A methionine, the second of two side by side on a strand of the target, marked the site of this design run. The target was a restriction endonuclease type IV Mrr domain-containing protein, and the binder was an 87-residue minibinder.

Target sequence: MVNSRNKGAAFERFIVNKINNYFSSNNIDKRVKRNLDQYQEKGQADIYLDNFAIECKRYKAGSNMPRNNWWTQTLESAGDKYIPILIWKYDRQKIQCIVPAWLVSDVPRSNKITMMCPLTDLCENMDEILQKAHGC

Starting binder: MIGIRFRKGGREFYLSAEDPEDADALLLAALSIYGREDEDPKLRRQFREALRSRASGKSIAEIIEELAKINEEARRFVRRLLEQLEQ

Computed backbone of the complex, before any changes:
């Protein structure tokens, strides 16, 4: 049986690779990697990209909804400095995301209003999302 | 936690807020997305202009009333959102 630490690390690497493949395919001179300080310091995000702090959760089984504390943990890791993004995967389910709604709409910046969507939908809007991060 | 969901342009949208006091902000976010996703540029403009009036002091009730007058589909959409927030 694969322990949960290895499964989580593999998921983080998958997300990093997906982001870097997007950059390469679009000739964007950026590259991310896993934040290894997360194992030695509390309050660290799993991946940092520009103004984003990304929290990744990988579990065997669950409902079609995230666990209650995951968004709160994501907000804590992001603090005031970063834009929070939560990405998770349960076995046999799509990779899901929670992002602040202001990233994908024309509303005031607030992390209190969120949108849940599959990772594929988020990738389809990646250009807009990256532009809003730069406008911080 | 409160939430709303809707479909527009063949896509499904799930929005949520942690506290009921954020219901107005949640509603405004849903209306913003709904207007952005409309194929008719006139409707996109009408939604955008109505929503921008929030910054100049219009209440959400006034904005909702204005949007509901655009056409029957907009009126039904607003009604459906409000019904979800009452659950």
């Amino acid at each position: 049986m694969v322990n949960s630490r290895n499964k989580g690390a593999a998921f983080e690497r998958f997300i990093v690779n997906k982001i870097n493949n997007y950059f390469s395919s679009n000739n964007i001179d950026k590259r991310v990697k896993r934040n290894l300080d997360q194992y030695q310091e509390k309050g660290q995000a799993d991946i940092y990209l520009d103004n984003f702090a990304i929290e990744c959760k990988r579990y065997k089984a669950g409902s079609n909804m995230p666990r209650n504390n995951w968004w709160t943990q994501t907000l804590e890791s992001a603090g005031d400095k970063y834009i929070p993004i939560l990405i998770w995967k349960y076995d046999r389910q799509k990779i899901q995301c929670i992002v602040p709604a202001w990233l994908v709409s024309d509303v005031p910046r607030s992390n209190k209003i969120t949108m849940m969507c599959p990772l594929t939908d988020l990738c389809e809007n990646m250009d807009e999302i990256l532009q809003k991060a730069h406008g911080c | 936690m409160i939430g709303i969901r809707f479909r527009k342009g063949g896509r499904e949208f799930y929005l949520s807020a942690e506290d009921p006091e954020d219901a107005d902000a949640l509603l405004l976010a849903a209306l913003s997305i709904y207007g952005r996703e409309d194929e008719d540029p006139k409707l996109r403009r009408q939604f955008r202009e109505a929503l921008r009036s929030r910054a100049s002091g219009k209440s959400i009730a006034e904005i909702i009333e204005e949007l509901a007058k655009i056409n029957e589909e907009a009126r039904r959409f607003v009604r459906r959102l409000l019904e979800q927030l009452e659950q």

All structures and changes in binding were predicted by computation, and none was checked by measurement.

At the start, the binder's second strand paired with target T114 to M116, while its first helix lay against target V104 to V107 and I113. Every mutation below was made in the binder, on the best design so far, called the parent sequence.

## Trial 1: Y14F, S16A, V78I

Binder Y14 packed on target M116 and shared a backbone hydrogen bond with it, S16 bonded to target T114, and V78 had no steady contact. The variant was predicted to be affinity-neutral and was set aside. F14 also reached target M65, and A16 bonded to T114 through its backbone. Strand pairing depends on main-chain atoms, which probably made both hydroxyls dispensable.

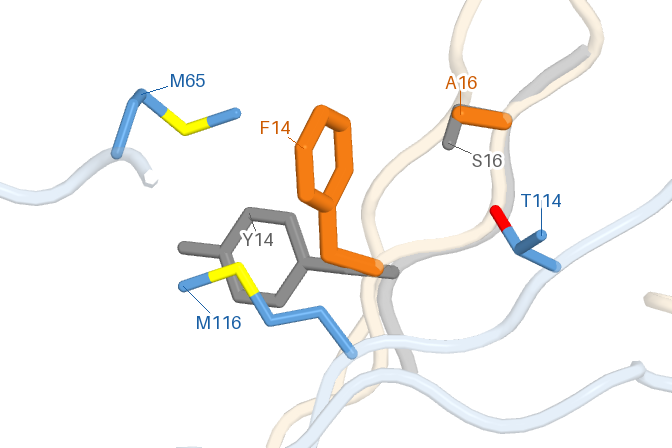
Y14F and S16A near target M65, T114 and M116, with old side chains gray, new ones orange and target residues blue. These views use one predicted model apiece and draw its polar contacts as dashes; the description keeps to bonds found in a majority of the models.

## Trial 2: L15Q, R36I, R48W

Binder L15 packed on target M115. R36 bonded to the backbone of target V104 and formed a salt bridge with E128, while R48 had no steady contact. Upon these mutations, the complex was predicted to form far less readily. No reliable binding arrangement emerged. A polar glutamine against methionine was one plausible cause, but the three effects could not be separated.

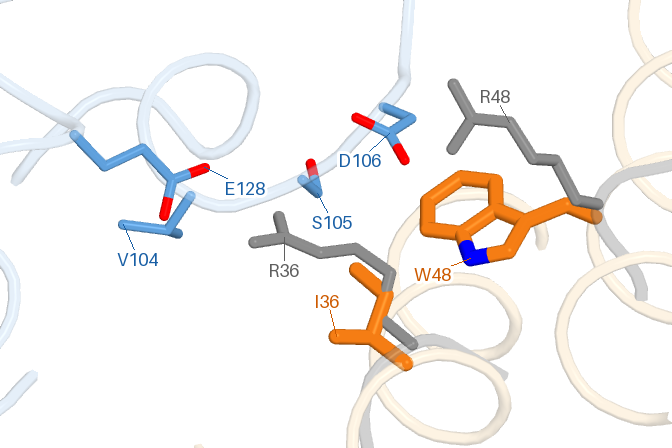
R36I and R48W, laid onto the parent's pose, with target V104, S105, D106 and E128.

## Trial 3: S16P

Binder S16 paired its backbone with target T114. With proline there, the binder was predicted to underperform the parent sequence by a wide margin, and it could not be placed with confidence. Proline lacks an amide hydrogen and constrains the backbone, so it probably disrupted the strand pairing.

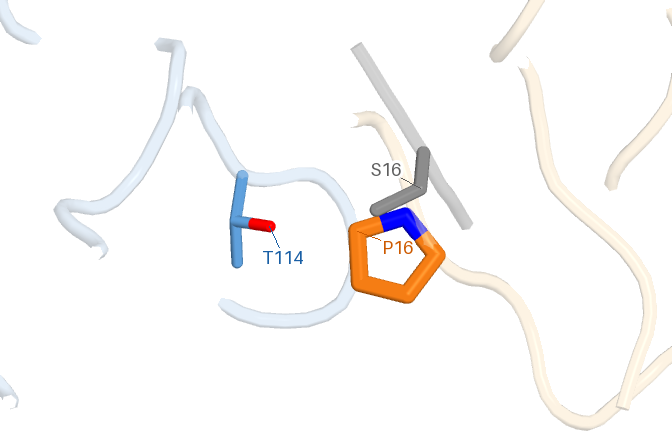
S16P beside target T114.

## Trial 4: L15Y, D22W

Binder L15 rested on target M115, and D22, in a loop, grazed target K112 and I113. Predicted affinity fell steeply, and the docking became uncertain. Either large ring may have crowded the interface.

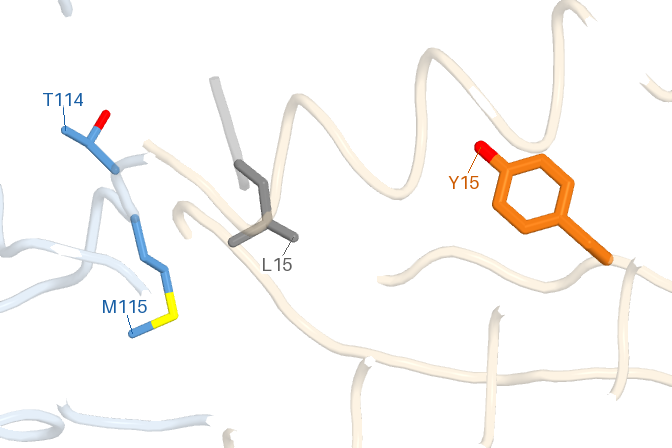
L15Y, laid onto the parent's pose, with target T114 and M115.

## Trial 5: L15N, S16L, S32T

Binder L15 and S16 met target M115 and T114, while S32 packed on target S105 and bonded to the backbone of D106. The combination was computed to be strongly affinity-reducing, with no dependable model of the complex. Asparagine may have been too short and polar for M115, though its companions could have shared the blame.

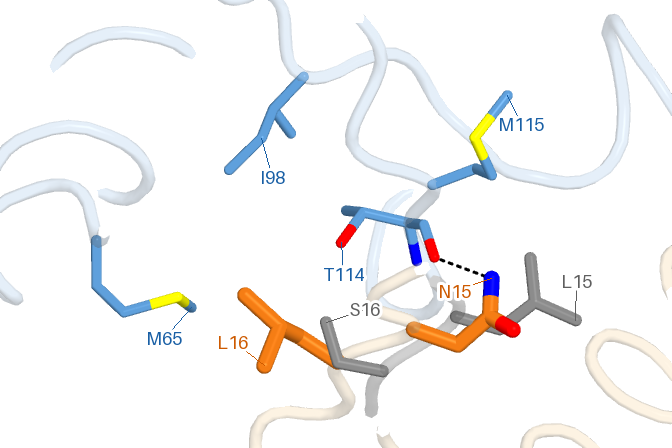
S16L and L15N with target M65, I98, T114 and M115.

## Trial 6: F13L, L15M, R36D

Binder F13 brushed target M115, L15 packed on it, and R36 engaged target V104 and E128. The modelled complex formed about as readily, and the parent sequence stayed.

Binder L13 and M15 kept the contacts of their predecessors, suggesting that flexible hydrophobic side chains suited M115. D36 lost the arginine's bonds and sat near the like-charged target D106. Elsewhere, binder E18 gained a backbone bond to target K112, and I33 packed on target V107, which may have compensated.

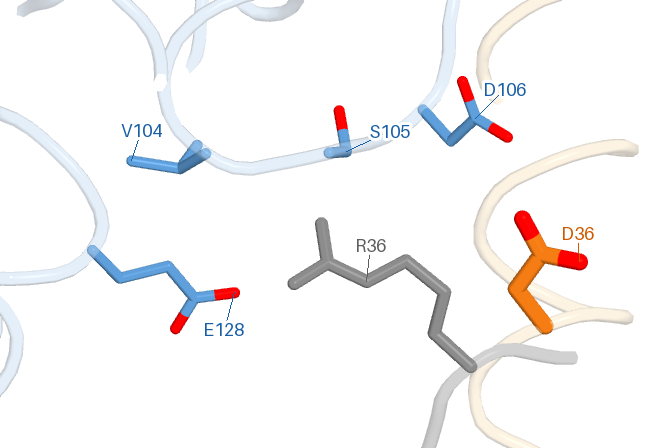
R36D with target V104, S105, D106 and E128.

## Trial 7: S16A, A17Q, R48Q

Binder S16 bonded to target T114, A17 lightly touched target K112 and I113, and R48 made no lasting contact. With these mutations included, the binder was expected to fall far behind the parent sequence. Its position on the target was unresolved. Since S16A had been tolerated in trial 1, suspicion fell on the glutamines, perhaps from a lack of room at position 17.

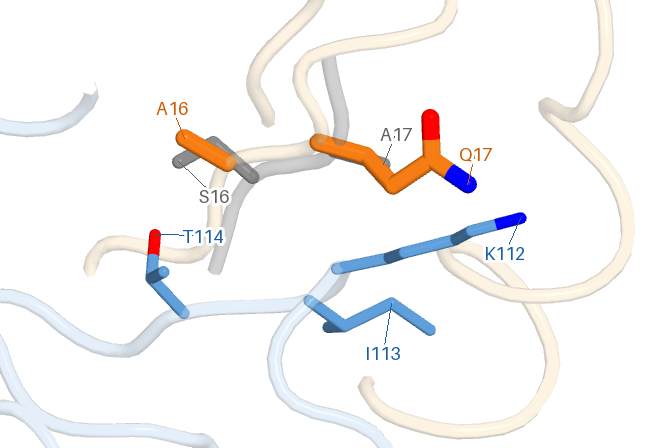
S16A and A17Q with target K112, I113 and T114.

## Trial 8: R11M, S32T

Binder R11 grazed target N125, and S32 lay against target S105 and D106. Predicted affinity went down, and no trustworthy pose was found. Either mutation could have been responsible, although S32 had held the closer contacts.

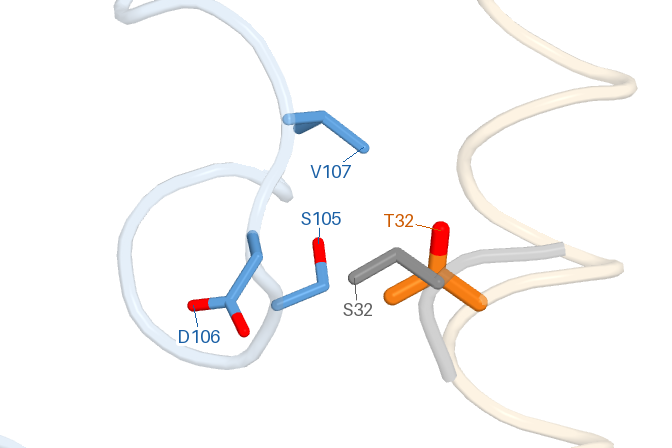
S32T with target S105, D106 and V107.

## Trial 9: A29M

Binder A29, on the first helix, packed on target V107. Methionine was predicted to be a sharply affinity-reducing change, and it left no credible docked structure. The long side chain probably did not fit where the helix approached the target.

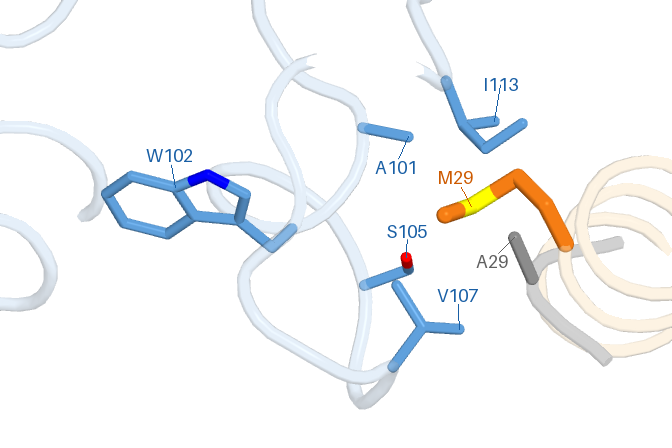
A29M with target A101, W102, S105, V107 and I113.

## Trial 10: S32T

Binder S32, which packed on target S105 and bonded to the D106 backbone, was now mutated alone. The complex was predicted to form less readily, again without a reliable pose. This mutation could therefore account for the loss in trial 8. Threonine keeps the hydroxyl, but its extra methyl may have crowded the target loop or strained the binder helix.

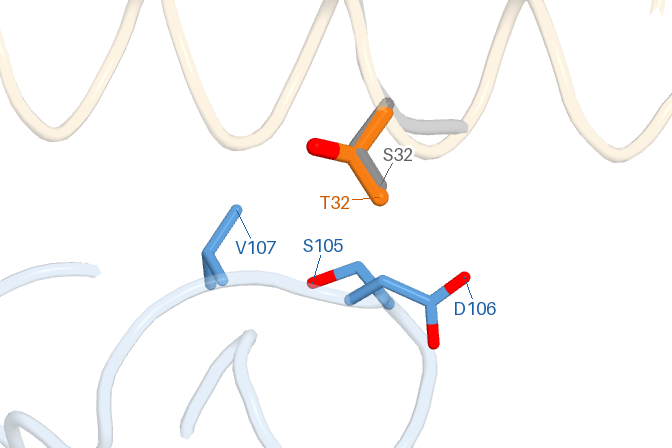
S32T, laid onto the parent's pose, with target S105, D106 and V107.

## Trial 11: F13Q

Binder F13 made only glancing contact with target M115. With glutamine there, the binder was predicted to underperform the parent sequence. Q13 touched M115 just as lightly, so the contacts did not explain the loss. Leucine had been tolerated in trial 6, hinting that hydrophobicity mattered here, perhaps for the binder's own fold.

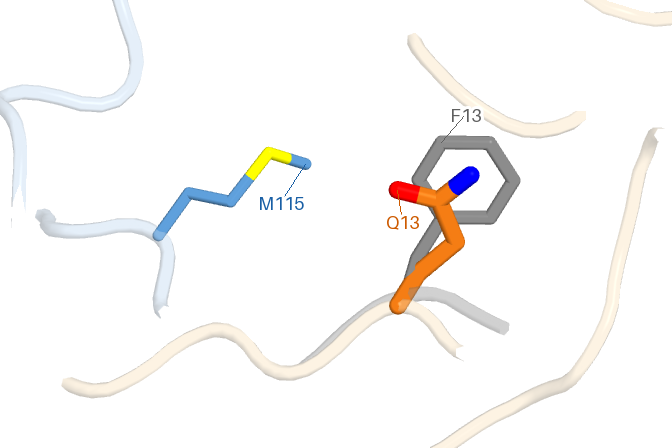
F13Q beside target M115.

## Trial 12: A25E

Binder A25 packed on target I113 from the first helix. Predicted affinity rose greatly, and this variant became the parent sequence. E25 still packed on I113, and binder R36 gained a hydrogen bond to the backbone of target S105. Glutamate's methylenes can cover a hydrophobic neighbor while its charge stays exposed. That may have seated the helix better, though the contacts changed little for so large a gain.

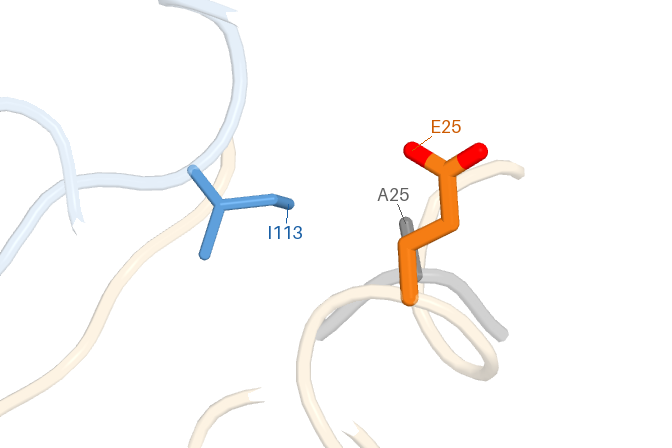
A25E beside target I113.

## Trial 13: Y14F, A29N

In the new parent sequence, binder Y14 packed on target M65 and M116, and A29 on target V107. The pair was computed to be strongly affinity-reducing. F14 kept the tyrosine's contacts, and N29 packed on V107 and I113, but binder I33 and R36 lost their hold on target V104. The asparagine gained no hydrogen bond to the target and may have displaced the helix.

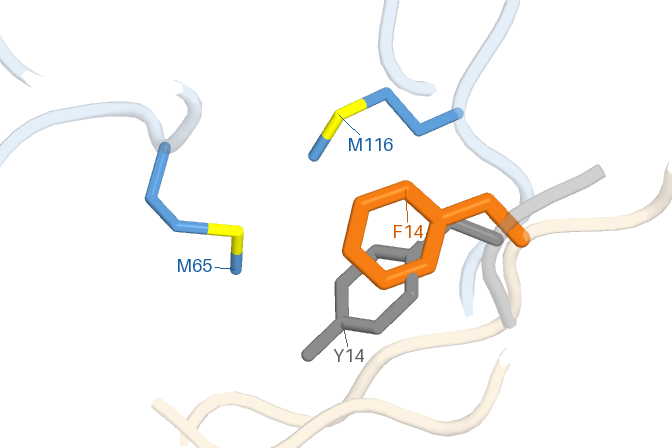
Y14F with target M65 and M116.

## Trial 14: S16L, A29L, R36N

Binder S16 bonded to target T114, and A29 touched target V107. R36 now engaged target V104 and S105 and formed salt bridges with D106 and E128. The modelled complex formed far less readily.

Binder L16 kept the backbone pairing and reached target M65, I98 and M116, while L29 packed on V107 and I113. N36 made only a bond to the D106 backbone. Binder M1 and E18 found new partners, but Y14 lost target M65, S32 its bond to D106, and I33 its contact with V104. The leucines may have pushed the binder into a poorer position despite their added packing.

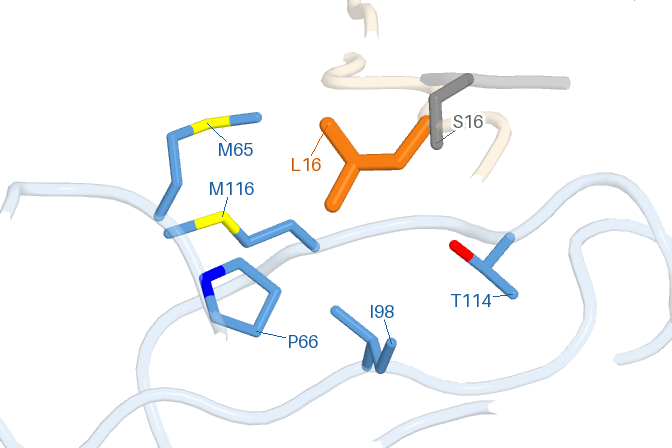
S16L with target M65, P66, I98, T114 and M116.

## Trial 15: Y14F, S16A, A29N

Binder Y14 lay on target M65 and M116, S16 bonded to target T114, and A29 packed on target V107. With all three mutations included, the binder was predicted to outbind the parent sequence, and it took that role.

Binder F14 kept M116 but lost M65, and A16 preserved the strand pairing. N29 packed on target A101 and I113 and hydrogen-bonded to S105, while E25 gained a bond to target S110. Only S16A separated this variant from that of trial 13, yet it had brought no gain in trial 1. Its value evidently depended on context: the smaller side chain may have let the binder settle where N29 found a polar partner.

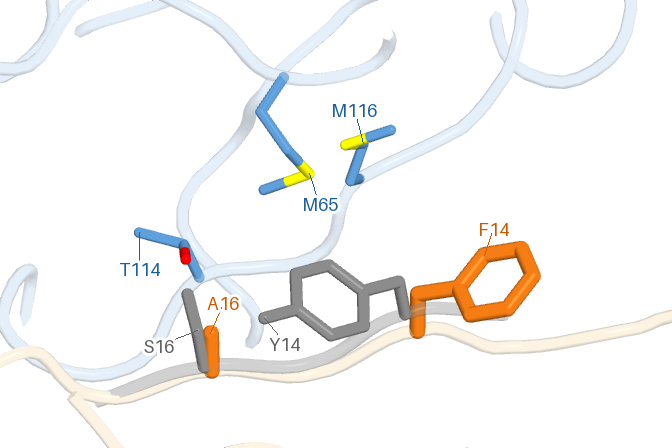
Y14F and S16A with target M65, T114 and M116.

## Trial 16: G3A, L51V

Neither binder G3, in the first strand, nor L51, in the second helix, touched the target steadily. Predicted affinity went up, and both mutations were carried forward. A3 remained out of contact and V51 just grazed target V107, but binder L28 and N29 now packed on V107. Adjusted packing within the binder may have presented its first helix better, though neither mutation could be credited alone.

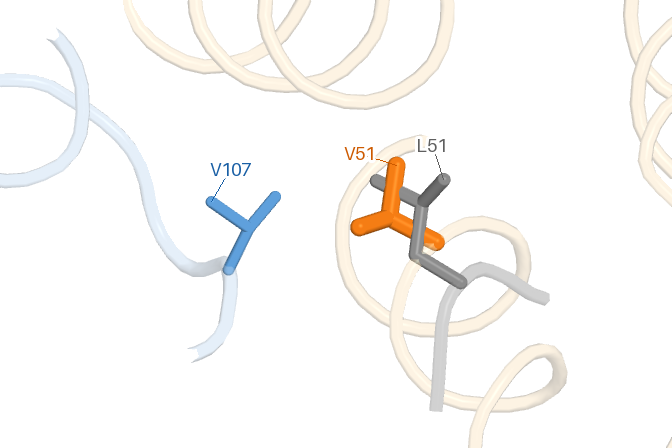
L51V near target V107.

## Trial 17: R11K, E12N

Binder R11 brushed target D121 and N125, and E12 had no steady contact. The variant was predicted to be affinity-neutral and was not kept. K11 still grazed N125, and N12 found no partner, suggesting that this end of the strand contributed little.

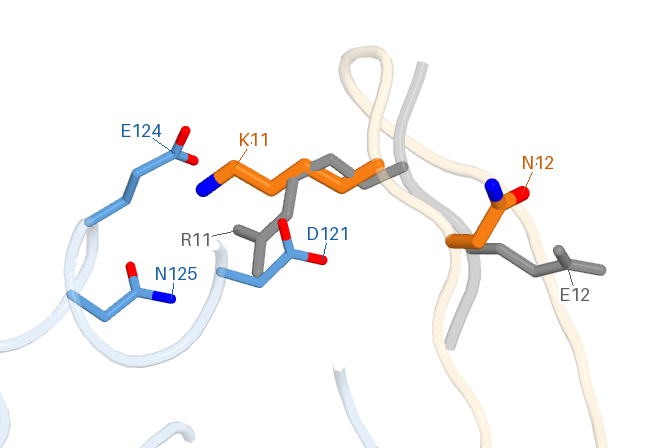
R11K and E12N with target D121, E124 and N125.

## Trial 18: F13A, L15F, E25D

Binder F13 and L15 both packed on target M115, while E25 bonded to target S110 and packed on I113. Upon these mutations, the complex was expected to form much less readily, and no convincing pose remained. Alanine may have uncovered M115, phenylalanine may have crowded it, and aspartate may have fallen short of S110. The trial could not distinguish among these explanations.

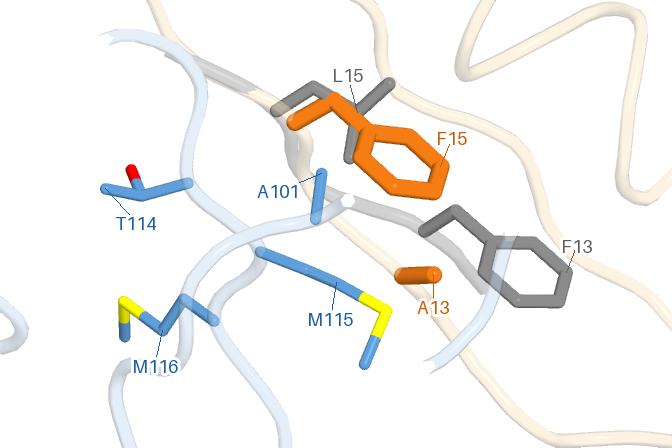
L15F and F13A with target A101, T114, M115 and M116.

## Trial 19: P41E, K42L, I60M

Binder P41 and K42, in the second helix, and I60, in the third, had no steady target contacts. The variant was predicted to track the parent sequence closely, and it was not adopted. The new residues also stayed clear of the target, which probably explained their small effect.

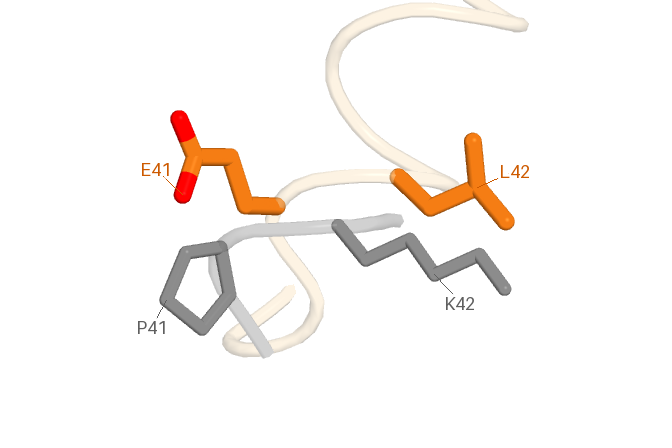
P41E and K42L, with no target residue close enough to be drawn.

## The design and its site

The best design overall came from trial 16 and carried G3A, Y14F, S16A, A25E, A29N and L51V. It was predicted to bind far better than the starting binder, with a confidently modelled interface.

Final binder: MIAIRFRKGGREFFLAAEDPEDADELLLNALSIYGREDEDPKLRRQFREAVRSRASGKSIAEIIEELAKINEEARRFVRRLLEQLEQ

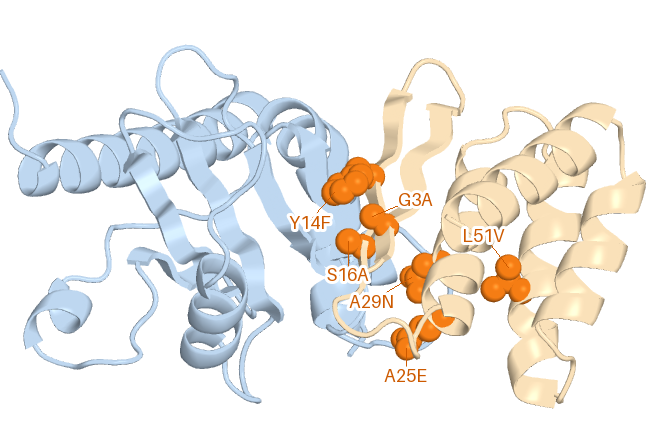
The whole final complex, with the target pale blue, the binder pale orange and side chains that differ from the start as orange spheres.

The predictions favored a binder strand paired with target T114 and M116 through the backbones of positions 16 and 14. They favored an aromatic residue at 14 against M116, a small one at 16, and hydrophobic residues against M115: phenylalanine or leucine at 13, and leucine or methionine at 15.

Along the binder helix, they favored glutamate at 25 for target I113 and S110, leucines at 26 and 28 for I113 and V107, and serine at 32 for S105 and D106. Asparagine at 29 suited target S105, but only in the company of alanine at 16. Isoleucine at 33 covered target V104 and S105, and arginine at 36 reached that backbone and the acidic D106 and E128, although one combination tolerated its loss.

The predictions disfavored proline at binder position 16, glutamine at 13, methionine at 29 and threonine at 32. Polar or aromatic residues at 15 and leucines at 16 and 29 also fared poorly, though they were only tested alongside other mutations.